# Editing a minibinder against an Rrf2 family regulator

The target is an Rrf2 family transcriptional regulator from Planctomycetota, or possibly one domain of it. Its site combines helices, strands and loops, mixing positively charged side chains with nonpolar patches.

Target sequence: MSILLSRSCEYAIQSILYIASMGNDTPVQQREISKTLNIPSPFLGKILQSLVHSKILVSQKGKSGGFLLVKPAKEIYLYEIMKIVEGDNFLEGCFLGFPGCNDDAPCPLHNHWKKAKENILELLKKSNLEELSKGLESKIREIAKLCNISGEK

Starting 64-residue minibinder: RNSENWEDFEEMVEIVYELYEENGNDDEAIDYLEFQIDQYEDDDDEDIQAMVELLKELLEYFQQ

The predicted pose of the binder on its target:
């Protein structure tokens, strides 16, 4: 279900929530994230690199390395992630897809969609990674269980 | 068969090209290659090690 989010953003949020759920003391490797969440590893690498460049994650090299949050999960908000991955154009455009739809030349749904977008943005700005990772704990474990069914180890 | 490792390698090369073209310089492509080499270089699989060596050759090309 990605009518609001790009594939990149979905994977970025899932990856960061997984890293947050593991605590910030042990680096989490790209391979672990890829296998646990069933995300193609090359594409995940591009996403993680983007998050390191944007100073959301820090990367530690070596066999014991991996990725850590730059700051506590309670200080990182979904809006920050969305802005990095989707850019400033997130939710831009007409709900019906008409070009040039704006306050001066609205389609019939423009004002309702504008209000809905404001509510979505408010939700994203209030949602931090600590609260979300706790609330999605069973979902993350279910995804991990599905990925381990074929491998056992 | 050509395993998922071969498909992953091909996708990595495509991503390197995309990063180079999007940025107009080598920096992001180099960073991506370094990240991927670090992730795979400790894997004992022979196919993965061969791909790591190819990634290292590509990295050297961009660093010149």
């Amino acid at each position: 279900m990605s009518i609001l989010l790009s594939r990149s953003c979905e994977y970025a949020i899932q990856s960061i929530l997984y890293i947050a759920s593991m605590g910030n003391d042990t680096p989490v490797q790209q391979r672990e994230i890829s296998k646990t969440l069933n995300i193609p590893s090359p594409f995940l690498g591009k996403i993680l690199q983007s998050l390191v460049h944007s100073k959301i994650l820090v990367s530690q090299k070596g066999k014991s390395g991996g990725f850590l949050l730059v700051k506590p999960a309670k200080e990182i908000y979904l809006y920050e992630i969305m802005k990095i991955v989707e850019g400033d154009n997130f939710l831009e455009g007409c709900f019906l897809g008409f070009p040039g739809c704006n306050d001066d030349a609205p389609c019939p749904l423009h004002n309702h969609w504008k209000k809905a977008k404001e509510n979505i943005l408010e939700l994203l700005k209030k949602s931090n990674l600590e609260e979300l990772s706790k609330g999605l704990e069973s979902k993350i474990r279910e995804i991990a269980k599905l990925c381990n069914i074929s491998g056992e180890k | 068969r050509n395993s998922e490792n071969w498909e992953d390698f091909e996708e990595m090369v495509e991503i390197v090209y995309e990063l180079y073209e999007e940025n107009g310089n080598d920096d992001e492509a180099i960073d991506y290659l370094e990240f991927q080499i670090d992730q795979y270089e400790d894997d004992d699989d022979e196919d993965i090690q061969a791909m790591v060596e190819l990634l290292k050759e590509l990295l050297e090309y961009f660093q010149q």

Initially, the binder's first helix lies against target Pro42 and Lys46, while its second reaches target Gln30, Gln49 and Lys61. Nothing here is measured: all structures and outcomes are computed predictions. Each mutant is built on and compared with the current lead, the best design so far.

## Glu22His

Binder Glu22, in the first helix, only grazes target Lys46. Versus the current lead, the mutant is predicted to bind about equally well, and it is set aside. His22 finds no lasting contact, suggesting that this position contributes little.

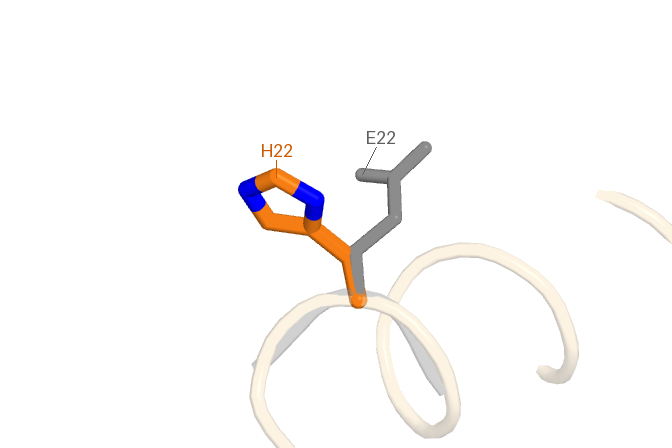
Glu22His, with the old side chain (gray) overlaid on the new pose (orange); target residues, otherwise blue, are too distant to appear. Throughout, dashed lines are the polar contacts of just the one model drawn; some don't hold up in repeat predictions, and the text doesn't count them.

## Gln39Leu

Binder Gln39, in the second helix, forms a backbone hydrogen bond with target Arg31. The edit is predicted to roughly preserve affinity, and the lead stays. The mutant cannot be placed reliably, so its contacts offer no explanation.

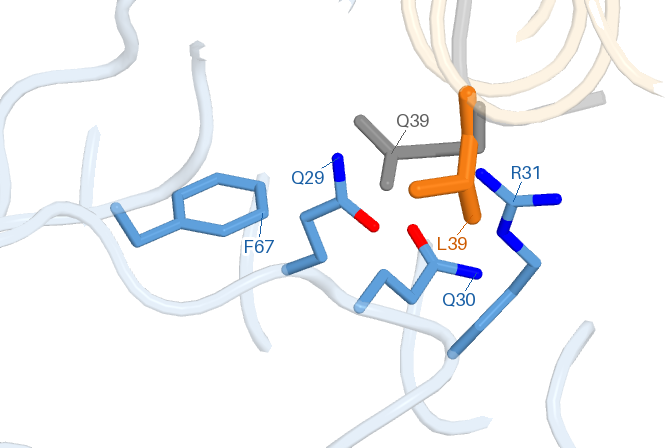
Gln39Leu laid onto the earlier pose, beside target Gln29, Gln30, Arg31 and Phe67.

## Asp38Glu

Binder Asp38, in the second helix, rests against target Lys61. The model predicts improved binding, and this mutant becomes the lead.

Glu38 keeps that contact and adds a salt bridge to the lysine. Its extra methylene probably brings the negative charge within reach. Elsewhere, binder Asp31 gains a backbone hydrogen bond with target Gln49, and binder Asp42 meets target Gly62.

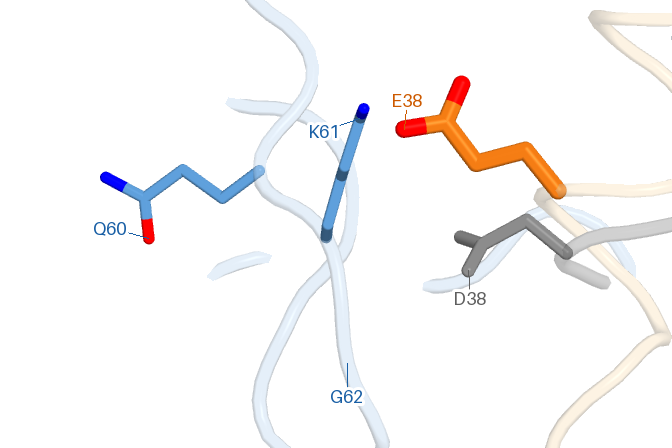
Asp38Glu with target Gln60, Lys61 and Gly62.

## Leu19Ile/Gln36Arg

Binder Leu19, in the first helix, brushes target Lys46, while Gln36, in the second, hydrogen-bonds to target Gln30. Versus the current lead, this mutant is predicted to be a far weaker binder and is dropped.

No dependable pose emerges. A long, positive arginine may fit poorly near target Gln30 and Arg31, although neither edit is tested alone.

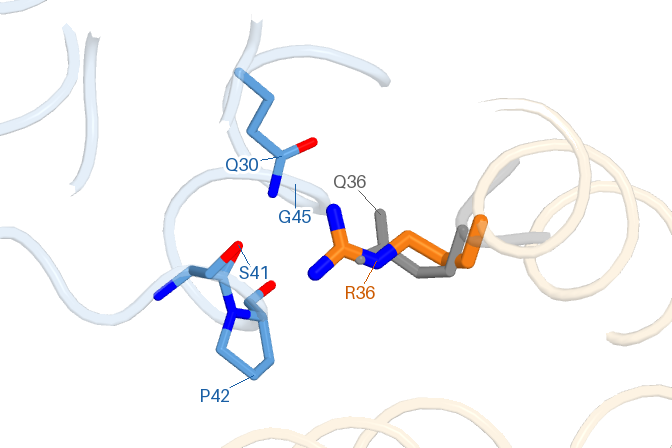
Gln36Arg with target Gln30, Ser41, Pro42 and Gly45.

## Asp31Val

Binder Asp31, in the second helix, has a backbone hydrogen bond with target Gln49. The edit is predicted to lower affinity and is not kept. Val31 still touches the glutamine, but the bond disappears, and simple packing is probably a poor substitute.

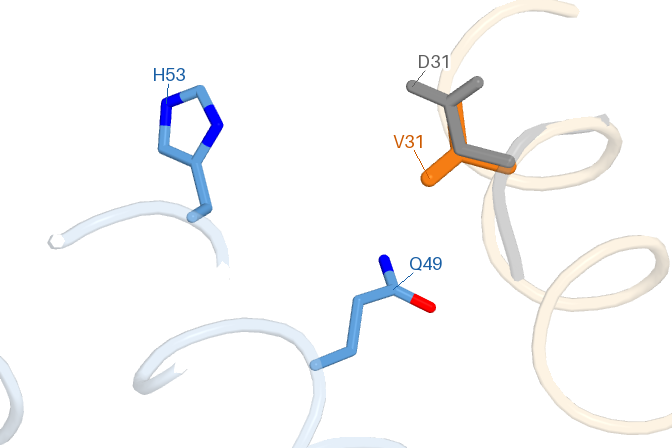
Asp31Val with target Gln49 and His53.

## Asp31Val/Tyr32Leu

The same valine edit now accompanies one at neighboring binder Tyr32, which hydrogen-bonds to the backbone of target Pro42 and leans on target Lys46. The model predicts severely impaired binding, so the lead stands.

The pose is uncertain. Since the loss exceeds that from Asp31Val alone, the tyrosine probably matters: leucine has neither its hydroxyl nor its broad ring.

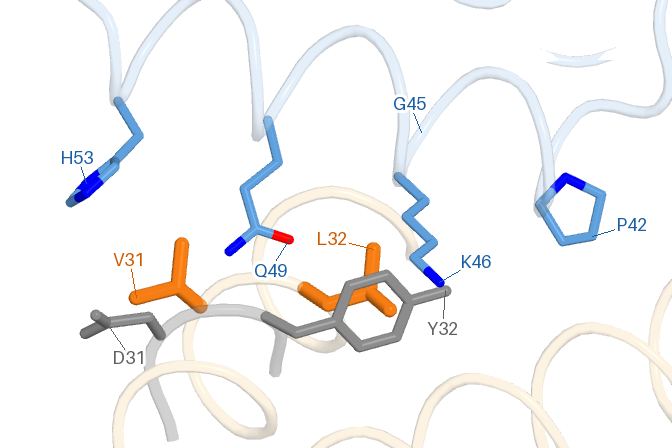
Asp31Val/Tyr32Leu with target Pro42, Gly45, Lys46, Gln49 and His53.

## Asp8Leu

Binder Asp8, in the first helix, sits against target Pro42. Compared with the current lead, the mutant is expected to bind more weakly and is discarded. Leucine might seem a natural partner for proline, but without a reliable pose the loss remains unexplained.

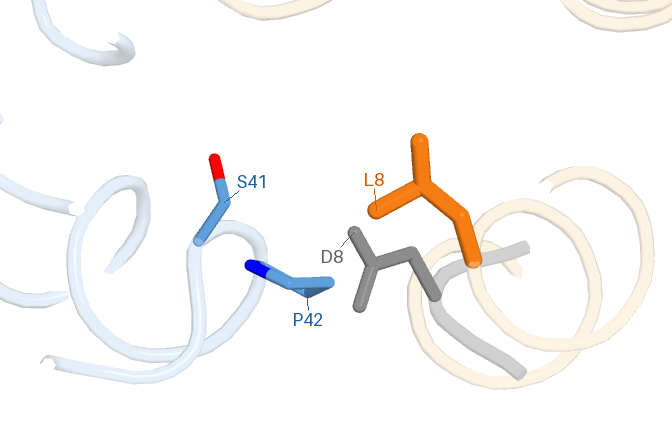
Asp8Leu with target Ser41 and Pro42.

## Tyr40Phe

Binder Tyr40, in the second helix, contacts target Arg31 and hydrogen-bonds to target Ser41. The edit is predicted to enhance affinity and joins Asp38Glu in the lead.

Phe40 only skims target Gln30 and Ser41, so the contacts do not explain the gain. Possibly, stripping water from the tyrosine hydroxyl costs more than its hydrogen bond repays.

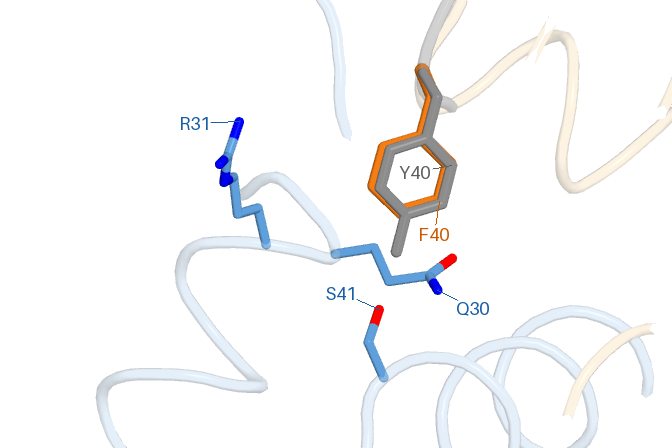
Tyr40Phe with target Gln30, Arg31 and Ser41.

## Glu11Pro

Binder Glu11, in the first helix, lies against target Pro42. Modelling indicates impaired binding, and the edit is rejected.

Pro11 retains the contact, but binder Asp42 loses its hold on target Lys63. Proline lacks the backbone amide hydrogen that helices rely on, so it may distort this one.

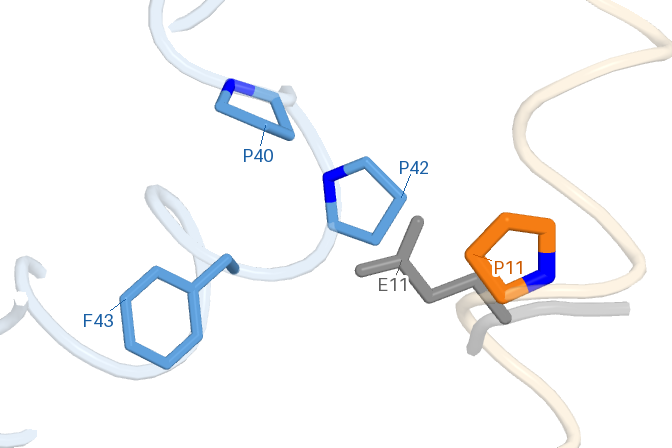
Glu11Pro with target Pro40, Pro42 and Phe43.

## Glu11Gln/Val13Arg

Both edits fall in the binder's first helix, where Glu11 touches target Pro42 and Val13 has no regular target partner. Versus the current lead, the mutant is predicted to be the stronger binder, and both edits carry forward.

Gln11 still touches the proline, and Arg13 makes no persistent contact. Altered charge or helix stability might help, but the contacts reveal no cause, and neither edit can take sole credit.

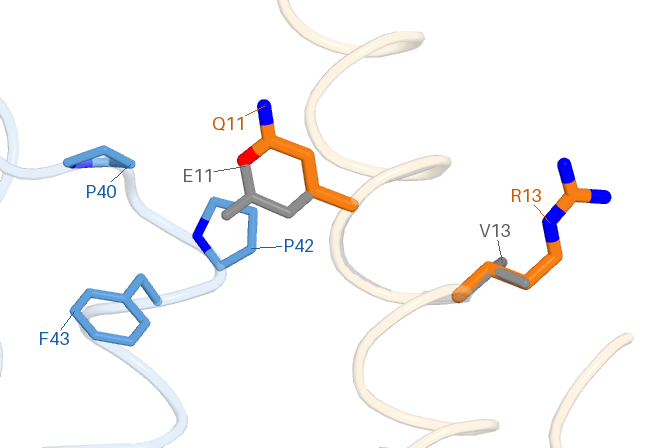
Glu11Gln/Val13Arg with target Pro40, Pro42 and Phe43.

## Asp8Leu/Phe35Leu

Binder Asp8 touches target Pro42, while Phe35, in the second helix, nestles among target Leu48, Gln49, Val52 and Phe67. The pair is computed to lower affinity and is left behind.

Leu8 keeps the proline contact, but Leu35 reaches only target Gln49 and Phe67. The interface shifts: binder Glu18 gains a salt bridge to target Lys46, while binder Asp31 and Gln39 lose hydrogen bonds to target Gln49 and Ser59. Leucine may underfill the patch, though Asp8Leu is already unfavorable alone.

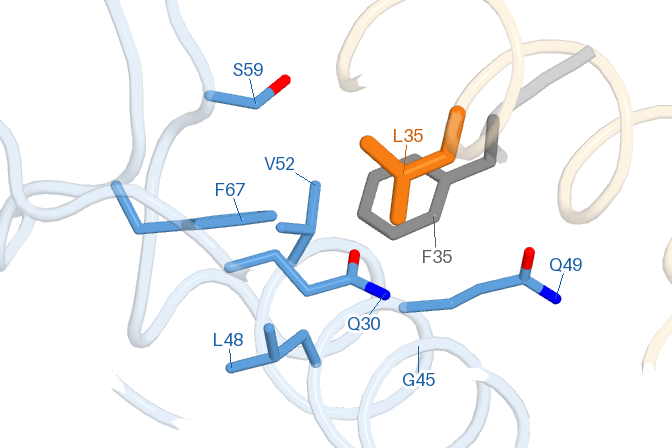
Phe35Leu with nearby target residues, including Leu48, Gln49, Val52 and Phe67.

## Phe35Ser

Here binder Phe35, on that largely nonpolar patch, changes alone. The model predicts greatly impaired binding, and phenylalanine stays.

Ser35 contacts only target Gln49. Binder Asp31 and Gln39 again lose their hydrogen bonds, although some new packing appears elsewhere. A small polar side chain probably cannot cover the hydrophobic surface that the ring buries.

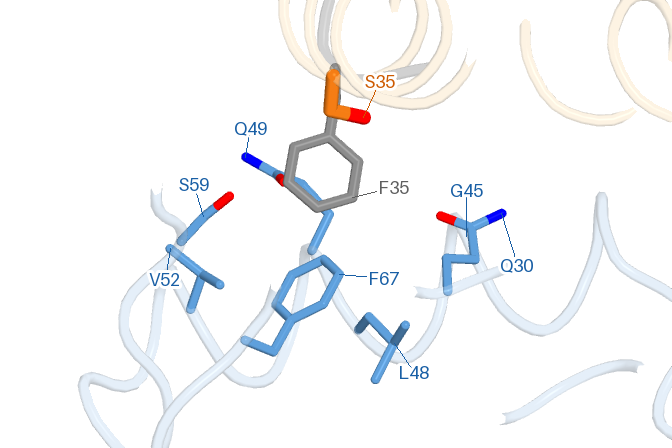
Phe35Ser with nearby target residues, including Leu48, Gln49, Val52 and Phe67.

## Gln36Val/Asp44Trp

Binder Gln36 hydrogen-bonds to target Gln30, and Asp44, in a binder loop, forms a salt bridge with target Lys63. The edits are predicted to lower affinity sharply and are dropped.

The mutant has no trustworthy pose. Valine's side chain cannot hydrogen-bond and tryptophan carries no charge, so either or both could be responsible.

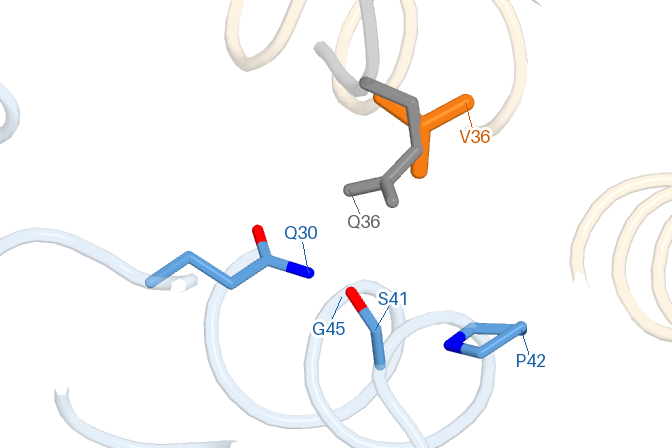
Gln36Val with target Gln30, Ser41, Pro42 and Gly45.

## Trp6Tyr/Leu19Asp

In the binder's first helix, Trp6 has no stable target contact, and Leu19 just reaches target Lys46. Modelling points to improved binding, making this mutant the lead.

Tyr6 remains without a partner, but Asp19 forms a salt bridge with the lysine, which binder Ile15 now also touches. The charge pairing is the likelier cause, though the edits are not tested separately.

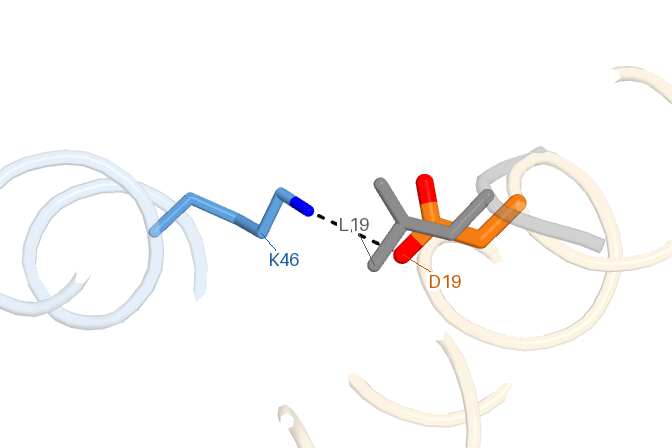
Leu19Asp with target Lys46.

## Gln11Ile/Gln36Leu

Binder Gln11 rests on target Pro42, and binder Gln36 hydrogen-bonds to target Gln30. Against the current lead, this mutant is expected to bind far more weakly and is discarded.

Ile11 adds a contact with target Phe43, and binder Met12 and Ile15 also gain packing, but Leu36 scarcely reaches target Gln30 and Gly45. The lost hydrogen bond may outweigh these gains. Every mutant replacing Gln36 fares far worse, although each carries a second edit.

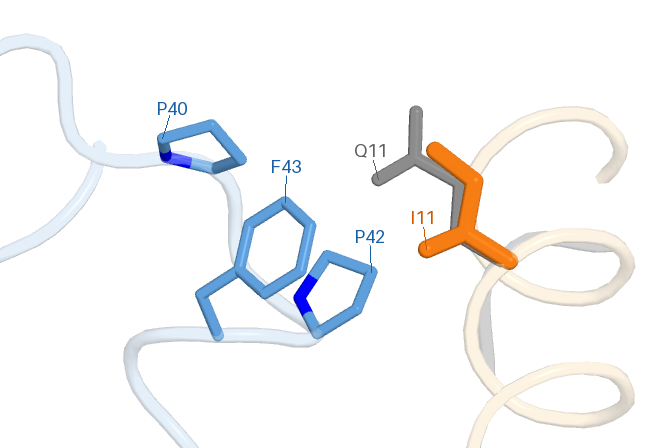
Gln11Ile with target Pro40, Pro42 and Phe43.

## Asp45Glu

Binder Asp45, in the loop after the second helix, forms a salt bridge with target Arg31. The edit is predicted to leave affinity about the same and is not adopted.

Glu45 keeps the bridge, suggesting that either acid reaches. Binder Phe35 gains contact with target Val52, and binder Asp42 hydrogen-bonds to the backbone of target Gly62, without evident benefit.

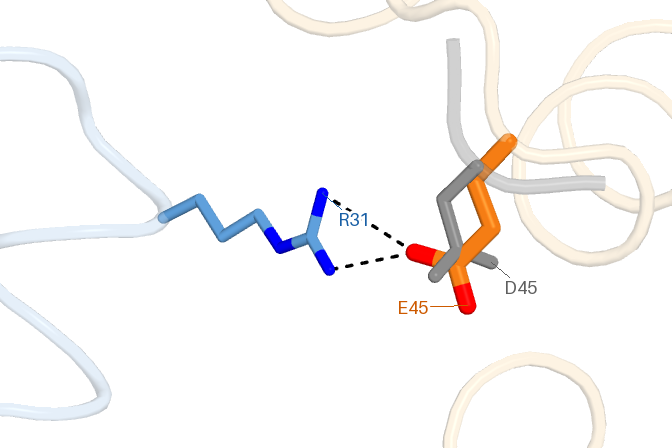
Asp45Glu with target Arg31.

## What this target wants from a binder

The best design carries Trp6Tyr/Glu11Gln/Val13Arg/Leu19Asp/Asp38Glu/Tyr40Phe. It is predicted to bind far better than the starting design, with a confidently modelled interface.

Final sequence: RNSENYEDFEQMREIVYEDYEENGNDDEAIDYLEFQIEQFEDDDDEDIQAMVELLKELLEYFQQ

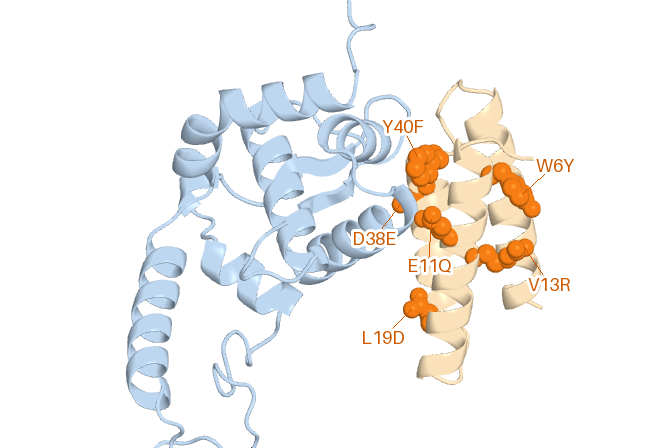
The final complex, with the target pale blue, the binder pale orange and the changed side chains as orange spheres.

The predictions favor a binder whose second helix carries a large hydrophobic ring at position 35 against target Leu48 and Phe67, a tyrosine at 32 bonding to the backbone of target Pro42, and probably a glutamine at 36 for target Gln30. At binder position 40, they prefer phenylalanine to tyrosine. On the first helix, positions 8, 11, 12 and 15 cover target Pro42.

Around this center, the favored design matches acids to the target's positive charges: binder Glu38 to Lys61, Asp19 to Lys46, Asp43 and Asp45 to Arg31, and Asp44 to Lys63.

The predictions argue against shrinking the binder's rings at 32 and 35, putting proline at 11, or trading Asp8, Asp31 and probably Gln36 for nonpolar side chains.